Student: A tryptophan sits amid the helices of this site on a MarR family transcriptional regulator from Caldicellulosiruptor.

The target: MELREKKIKLLKLLKEVSIKVRDALKYRGDDVEIPASHWMIMSVLDKNGEMKVGDLSNVLGLSNSTVSGILDKLEKLGYIERSRSTEDRRVVWVRTTQKFKDSLKKHFKEAEKQFENLLSKATEQEIDKIIEGFETLKNILDREQLEKF

The starting minibinder, 92 residues long: GEESKRRFSRYLLFFFFDALDILDELEERGDEELVSELLLLILAVFLSALSGGPSKSSISVFRKFSKKASERNPRLRFFLRAFIFFFGDDDD

The predicted pose of the binder on its target:
């Protein structure tokens, strides 16, 4: 197999493996399906703490109407709360709730469990080969970053 | 601390999922150039997570890609801005 064909195969395998890992780790519990983008927005908010809705829109590069629609859905689900500033009624603050924090922990715990299950049928030798492959790839990527981009 | 690192891992999971959701959308639209570039970005993000988080040089690559992607795809721009905001802060 030529080098060009090997590189094409590598990209195809990366895609296939990534999709299979996502599917295996994705939480299938009793929560309403929430797009990963919405979990990501809540993660940004949770890390930063309470934010003005306008600042959230600016950070994410989204229109106010798009952010408002997302926040409407998340508020109905109990994952975020909004409050209007008493000092300036044009300012709306948004924060995550305890329901979100608990759900985030639950999703991560289930993902860890599913990752262990995913690998439970692998032999030690198969795990060693996978580790060696990822270490090689990591070293290649580190070389490219050091060489400048 | 230790709790910050555990929260860091929890958040990274959803960034990984969102990147793959964007990949699916780009394939449906037939934007093969962005599909290839996003696959490489997903790899960088995932390997950075295994190494304890993205390096400063990795963030610089994402900023370059974000500028390029901003002209081509709003969903990818959104992902990259959120990622850079979340991981690119130097105040650690």
């Amino acid at each position: 197999m030529e080098l060009r064909e090997k590189k094409i195969k590598l990209l195809k395998l990366l895609k296939e493996v990534s999709i299979k890992v996502r599917d295996a780790l994705k939480y299938r519990g009793d929560d309403v399906e929430i797009p990963a983008s919405h979990w990501m927005i809540m993660s940004v908010l949770d890390k930063n703490g309470e934010m003005k809705v306008g600042d959230l829109s600016n950070v994410l590069g989204l229109s106010n109407s798009t952010v408002s629609g997302i926040l409407d859905k998340l508020e109905k689900l109990g994952y975020i709360e909004r409050s209007r500033s008493t000092e300036d009624r044009r300012v709306v603050w948004v924060r995550t709730t305890q329901k979100f924090k608990d759900s985030l922990k639950k999703h991560f715990k289930e993902a860890e469990k599913q990752f262990e299950n995913l690998l439970s049928k692998a032999t030690e030798q198969e795990i060693d080969k996978i580790i060696e492959g990822f270490e090689t790839l990591k070293n290649i990527l580190d070389r490219e970053q050091l060489e400048k981009f | 601390g230790e709790e910050s690192k555990r929260r860091f891992s929890r958040y990274l999971l959803f960034f990984f999922f969102d990147a793959l959701d964007i990949l699916d959308e780009l394939e449906e639209r037939g934007d093969e150039e962005l599909v290839s570039e996003l696959l490489l970005l997903i790899l960088a993000v995932f390997l950075s997570a295994l190494s304890g988080g993205p390096s400063k040089s990795s963030i610089s690559v994402f900023r370059k890609f974000s500028k390029k992607a901003s002209e081509r795809n709003p969903r990818l721009r959104f992902f990259l801005r959120a990622f850079i905001f979340f991981f690119g802060d130097d105040d650690d």

Tutor: Every structure and binding effect here is predicted, with no binder made or tested. Mutations are always the binder's, and the partners they touch are the target's. Each round builds on the reference, the best design so far.

Student: Round one brings p.Phe17Leu, p.Glu27Asp and p.Phe86Val. Phe17 lies against target Arg22, Leu25 and Lys26, Glu27 pairs with Lys15, and Phe86 touches Ser43 and Lys47. Does affinity improve?

Tutor: Yes, predicted affinity improves, making this the reference. Leu17 keeps Arg22, Asp27 keeps the salt bridge, and Val86 meets Val44. Smaller side chains may fit more comfortably, though the credit is shared.

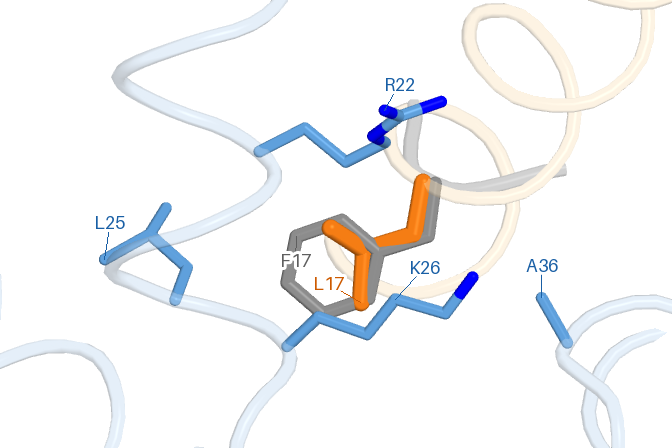
Position 17 in p.Phe17Leu beside target Arg22, Leu25 and Lys26, with the old side chain gray, the new orange and target residues blue. Only one of the repeated predictions is pictured each time, with dashes for its possible hydrogen bonds; the text goes by what most predictions agree on, which may be fewer bonds.

Student: With p.Phe15Trp, p.Leu20His and p.Ala82Tyr, is binding tightened or loosened? Phe15 rests on target Met40, Leu20 on Ser18 and Arg22, and Ala82 grazes Met40.

Tutor: Seemingly neither, as modelled. His20 hydrogen-bonds to Ser18 and Tyr82 covers Met40 and Val44, but Trp15 nearly loses Met40, perhaps offsetting those gains.

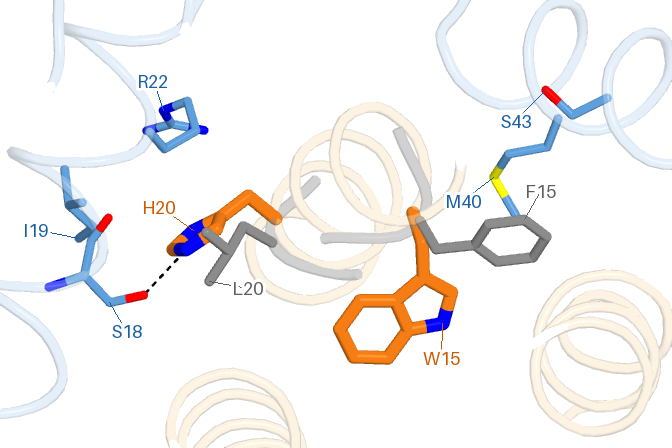
Mutations p.Leu20His and p.Phe15Trp, with target Ser18, Arg22 and Met40.

Student: Do p.Phe15Tyr, p.Leu20Asp, p.Phe79Met and p.Ala82Ile make a better or worse binder? Those positions return, joined by Phe79, which also contacts target Met40.

Tutor: A far worse one, by prediction, with no reliable placement on the target. Burying a charge at binder position 20 might be costly, but there are no contacts to check.

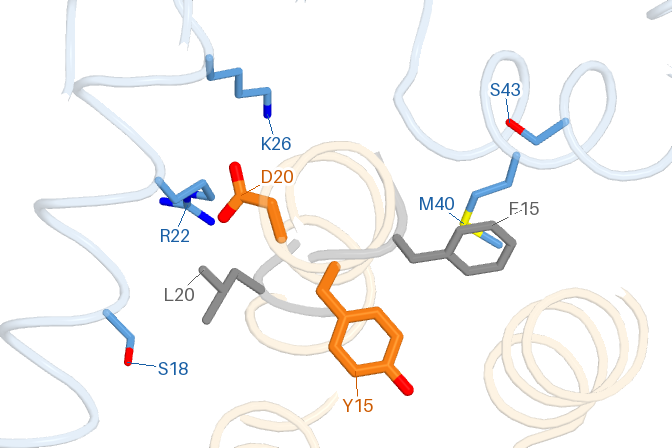
Mutations p.Leu20Asp and p.Phe15Tyr laid onto the reference pose, near target Ser18, Arg22 and Met40.

Student: Do p.Arg7Lys, p.Phe14Trp, p.Leu40Glu and p.Arg81Asn improve affinity? Arg7 skims target Asp46, Phe14 touches Trp39, Leu104 and His107, Leu40 touches Leu11, and Arg81 bonds to the backbone of Asn58 and Val59.

Tutor: No, computed affinity is steady. Trp14 retains Trp39 and His107, so a bigger ring seems tolerated. Lys7 and Glu40 make no lasting contact, and Asn81 just leans on Leu60.

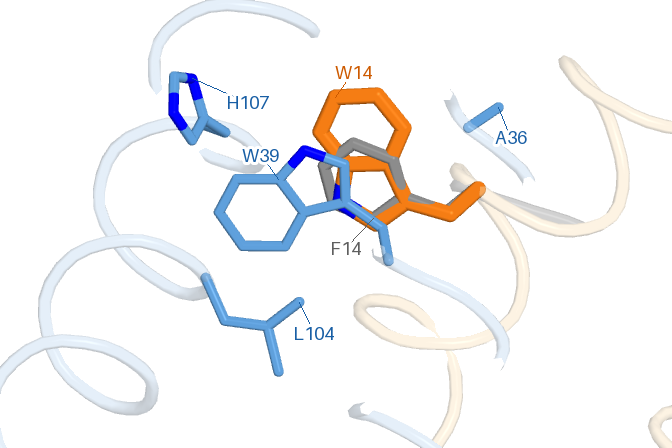
Mutation p.Phe14Trp among target Ala36, Trp39, Leu104 and His107.

Student: Do p.Ser9Phe, p.Asp18Ile and p.Val86Tyr tighten or loosen binding? Ser9 meets target Phe108, Asp18 meets Ala36 and Met40, and Val86 meets Val44 and Lys47's backbone.

Tutor: They loosen it, the predictions suggest. Phe9 loses Phe108, Ile18 keeps the same partners, and Tyr86 trades Val44 for Ser43. A ring at 86 may fit less well than valine.

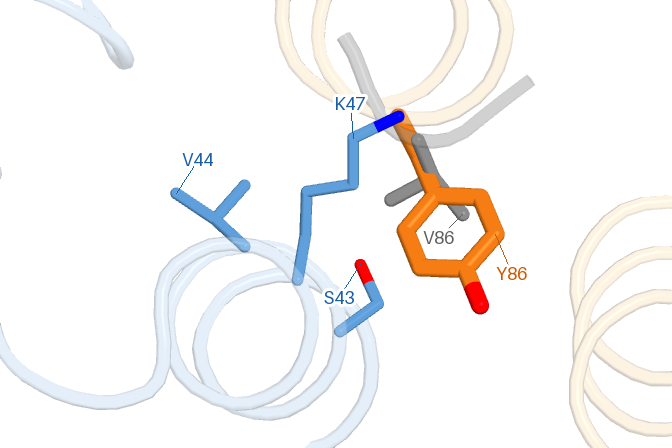
Mutation p.Val86Tyr beside target Ser43, Val44 and Lys47.

Student: Better or worse with p.Phe15Tyr, p.Leu40Met and p.Phe85Ala? Phe15 sits on target Met40, Leu40 on Leu11, and Phe85 spans Val44, Asn48 and Val59.

Tutor: A better binder in prediction, and the new reference. Tyr15 keeps target Met40 and adds a hydrogen bond to Ser43, a plausible gain, so tyrosine alone hardly explains round three. Binder Met40 keeps Leu11, while Ala85 retains only Val44.

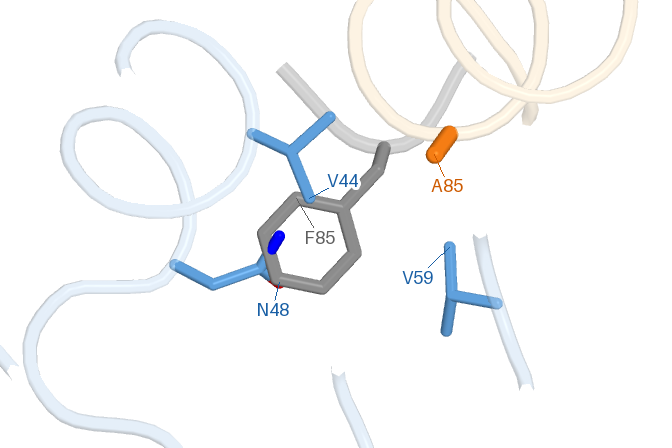
Mutation p.Phe85Ala with target Val44, Asn48 and Val59.

Student: Does affinity rise with p.Phe14Tyr, p.Asp24Ser and p.Leu39Phe? Phe14 adjoins target Trp39, Asp24 pairs with Arg22, and Leu39 touches Leu11 and Lys15.

Tutor: No, it is expected to hold steady. Tyr14 stays on Trp39, Ser24 hydrogen-bonds to Arg22, and Phe39 adds Leu14. Each apparently does a similar job.

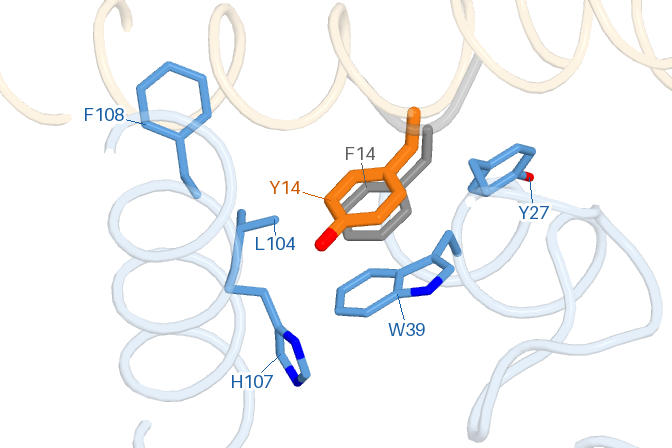
Mutation p.Phe14Tyr near target Trp39, Leu104 and His107.

Student: Tighter or looser with p.Ser9His, p.Ala49Leu, p.Ser58Ile and p.Phe78Leu? Ser9 brushes target Phe108, Ala49 and Ser58 lack stable partners, and Phe78 covers Ser37, Met40, Ile41, Leu60 and Leu62.

Tutor: Tighter, by the look of the prediction, so these carry forward. Leu49 reaches Phe108, possibly a useful hydrophobic contact, and binder Arg7 forms a salt bridge with Asp46. Leu78 keeps Leu60 and Leu62, His9 only brushes Phe108, and Ile58 stays unengaged.

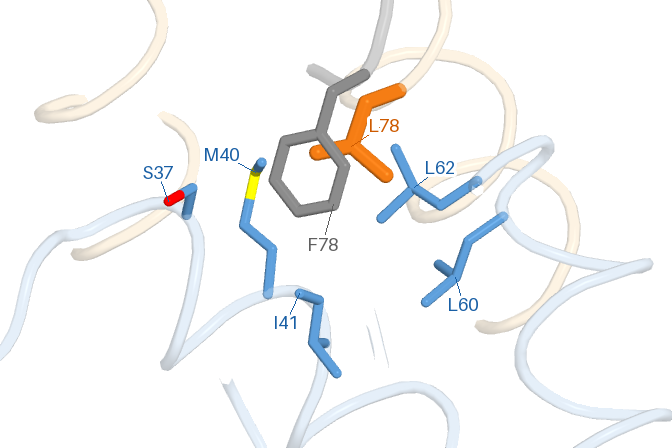
Mutation p.Phe78Leu with target Met40, Ile41, Leu60 and Leu62.

Student: What kind of binder do p.Asp24Phe, p.Leu49Phe and p.Ser55Met give? Asp24 pairs with target Arg22, Leu49 touches Phe108, and Ser55, in a loop, grazes Asp142.

Tutor: A worse one, computationally. Phe24 lies against Arg22, Phe49 almost loses Phe108, and Met55 finds no partner. Arg22 may prefer a polar neighbour at 24, as both aspartate and serine provide.

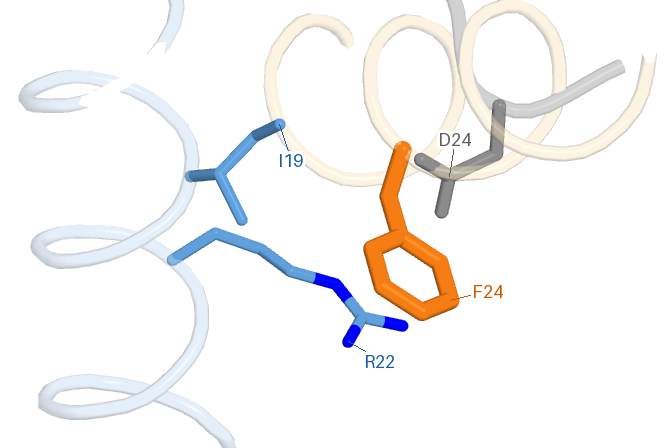
Mutation p.Asp24Phe beside target Ile19 and Arg22.

Student: Do p.Arg7Glu, p.Phe16Ile and p.Leu17Tyr improve affinity? Arg7 pairs with target Asp46, Phe16 touches Ser18 and Val21, and Leu17 touches Arg22.

Tutor: No, modelled affinity drops. Glu7 puts negative charge near Asp46, probably causing repulsion. Ile16 loses contact, and Tyr17 shifts to Leu25 and Tyr27.

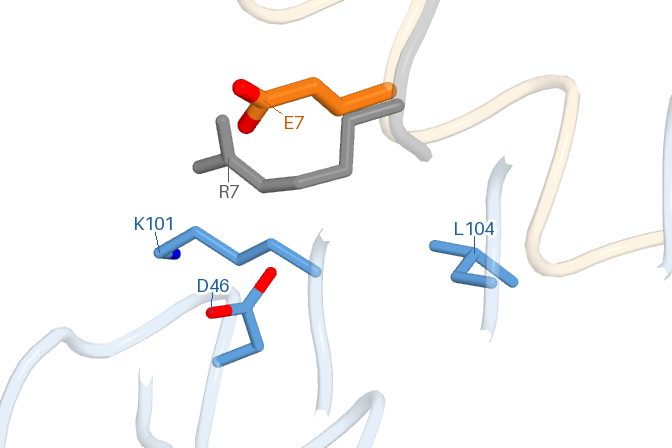
Mutation p.Arg7Glu near target Asp46, Lys101 and Leu104.

Student: Is binding tightened or loosened by p.Arg10Gln, p.Phe16Tyr and p.Asp18Tyr? Arg10 touches target Leu104, Lys105 and Phe108, Phe16 touches Ser18 and Val21, and Asp18 touches Ala36 and Met40.

Tutor: Tightened, as computed, and this becomes the reference. Gln10 keeps Leu104 and Phe108, presumably escaping repulsion from Lys105. Tyr16 covers Val21 and Leu25, and Tyr18 adds Ser37. Any of them could contribute.

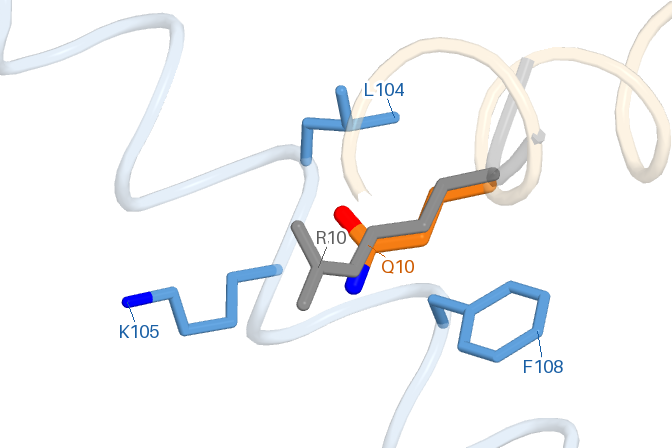
Mutation p.Arg10Gln with target Leu104, Lys105 and Phe108.

Student: Better or worse with p.Phe14Ile, p.Leu39Ile, p.Ser57Asp and p.Phe79Arg? Phe14 contacts target Ala36, Trp39, Leu104 and His107, Leu39 contacts Lys15, Ser57 hydrogen-bonds to Asp142, and Phe79 skims Met40.

Tutor: Much worse, according to the prediction. Ile14 loses Ala36 and His107, Ile39 adds Leu14, and Asp57 and Arg79 sit disengaged. The missing ring may hurt, as may an acid replacing Asp142's partner.

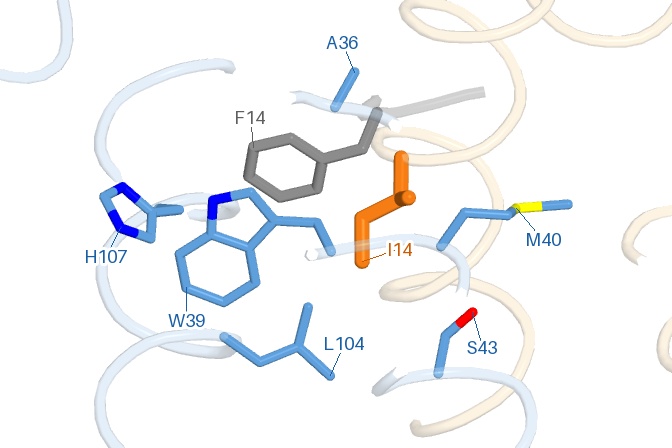
Mutation p.Phe14Ile among target Trp39, Met40, Leu104 and His107.

Student: Does affinity improve with p.Phe14Leu, p.Leu17Ile and p.Leu50Phe? Phe14 has those same partners, Leu17 grazes target Arg22 and Ala36, and Leu50 has none.

Tutor: No, predicted affinity falls. Leu14 also loses Ala36 and His107, Ile17 only skims Leu25, and Phe50 finds nothing. This hints again that binder position 14 wants an aromatic ring.

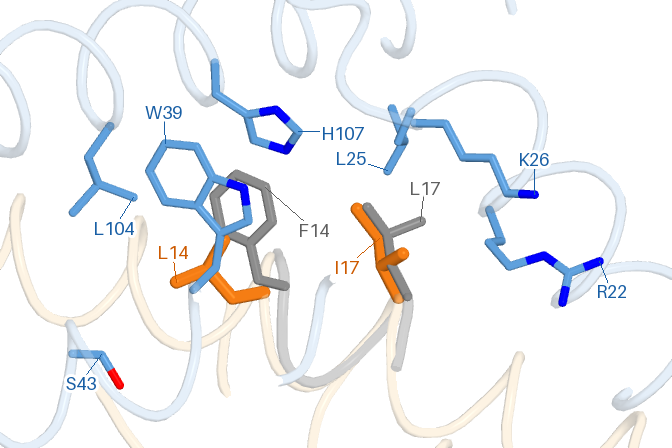
Mutations p.Phe14Leu and p.Leu17Ile, with target Arg22, Leu25, Trp39 and His107.

Student: Tighter or looser with p.Leu43Phe, p.Val61Ile and p.Arg77His? Leu43 rests on target Leu14 and Leu137, Val61 has no firm contact, and Arg77 brushes Gly61.

Tutor: Apparently neither, in the models. Phe43 adds Phe134 and Leu141, but binder Leu47 loses Phe134, so the packing may simply be redistributed. Ile61 grazes Leu141, and His77 is unengaged.

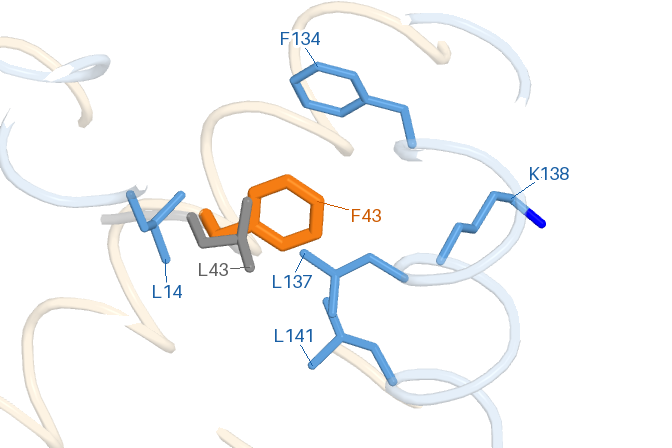
Mutation p.Leu43Phe among target Leu14, Phe134, Leu137 and Leu141.

Student: Do p.Phe8Glu, p.Tyr18Glu, p.Leu78Met and p.Phe79Leu give a better binder? Phe8 touches target Asp46 and Lys47, Tyr18 touches Ala36, Ser37 and Met40, Leu78 touches Met40, Leu60 and Leu62, and Phe79 skims Met40.

Tutor: It is predicted to stay comparable. Glu8 pairs with Lys47, Glu18 loses Ala36, Met78 adds Ser37 and Ile41, and Leu79 settles on Met40. Gains and losses may balance.

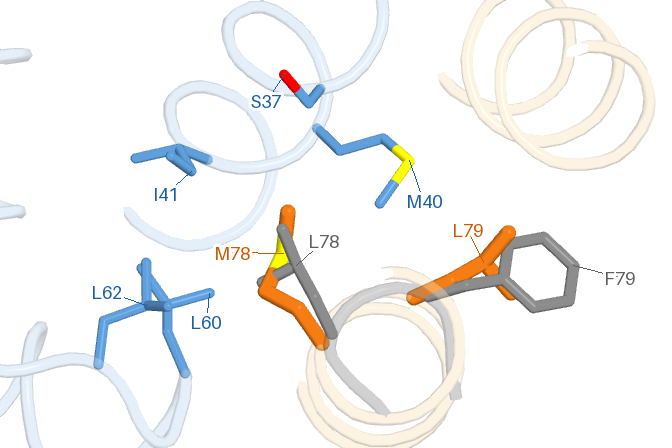
Mutations p.Leu78Met and p.Phe79Leu, with target Met40, Ile41, Leu60 and Leu62.

Student: Do p.Ile22Leu, p.Val61Thr and p.Lys64Arg improve affinity? None of the old residues holds the target steadily.

Tutor: No, computed affinity is level. Thr61 bonds to Leu146's backbone and Arg64 meets Glu147, while Leu22 stays unengaged. Contacts near the target's tail may be worth little.

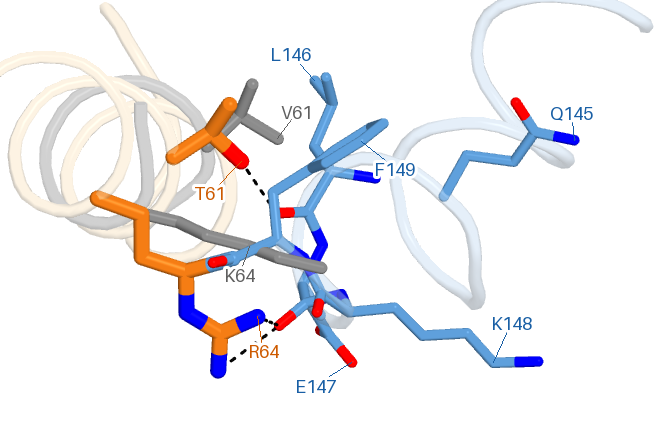
Mutations p.Lys64Arg and p.Val61Thr, beside target Leu146 and Glu147.

Student: Which design leads overall?

Tutor: The one from round eleven, which also carries the mutations of rounds one, six and eight. It has a confidently modelled interface and is predicted to bind far better than the start.

Its sequence: GEESKRRFHQYLLFYYLYALDILDELDERGDEELVSELLMLILAVFLSLLSGGPSKSIISVFRKFSKKASERNPRLRLFLRAFIAVFGDDDD

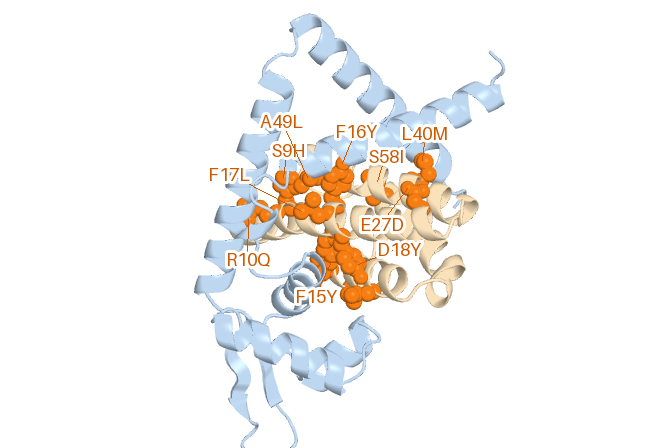
The whole final complex, with the target pale blue, the binder pale orange and side chains differing from the start as orange spheres.

Student: What does this target want from a binder?

Tutor: With mutations always grouped, these are inferences. The binder's first helix carries much of the interface. There the predictions favor an aromatic at 14 against target Trp39 and His107, tyrosines at 11 and 15 bonding to Asp46 and Ser43, and a ring at 16 over Val21. They favor arginine at 7 for Asp46, neutral glutamine at 10 near Lys105, leucine at 17, and acidic or polar residues at 21, 24 and 27 for Arg22 and Lys15.

Elsewhere, they favor hydrophobic side chains at binder 43, 46 and 47 for the target's Leu14, Phe115, Phe134 and Leu137, leucine at 49 for Phe108, leucine or methionine at 78, and small residues at 85 and 86 beside Val44. They argue against acids at binder 7, 20 and 57, aliphatic residues at 14, and rings at 17, 24, 49 and 86.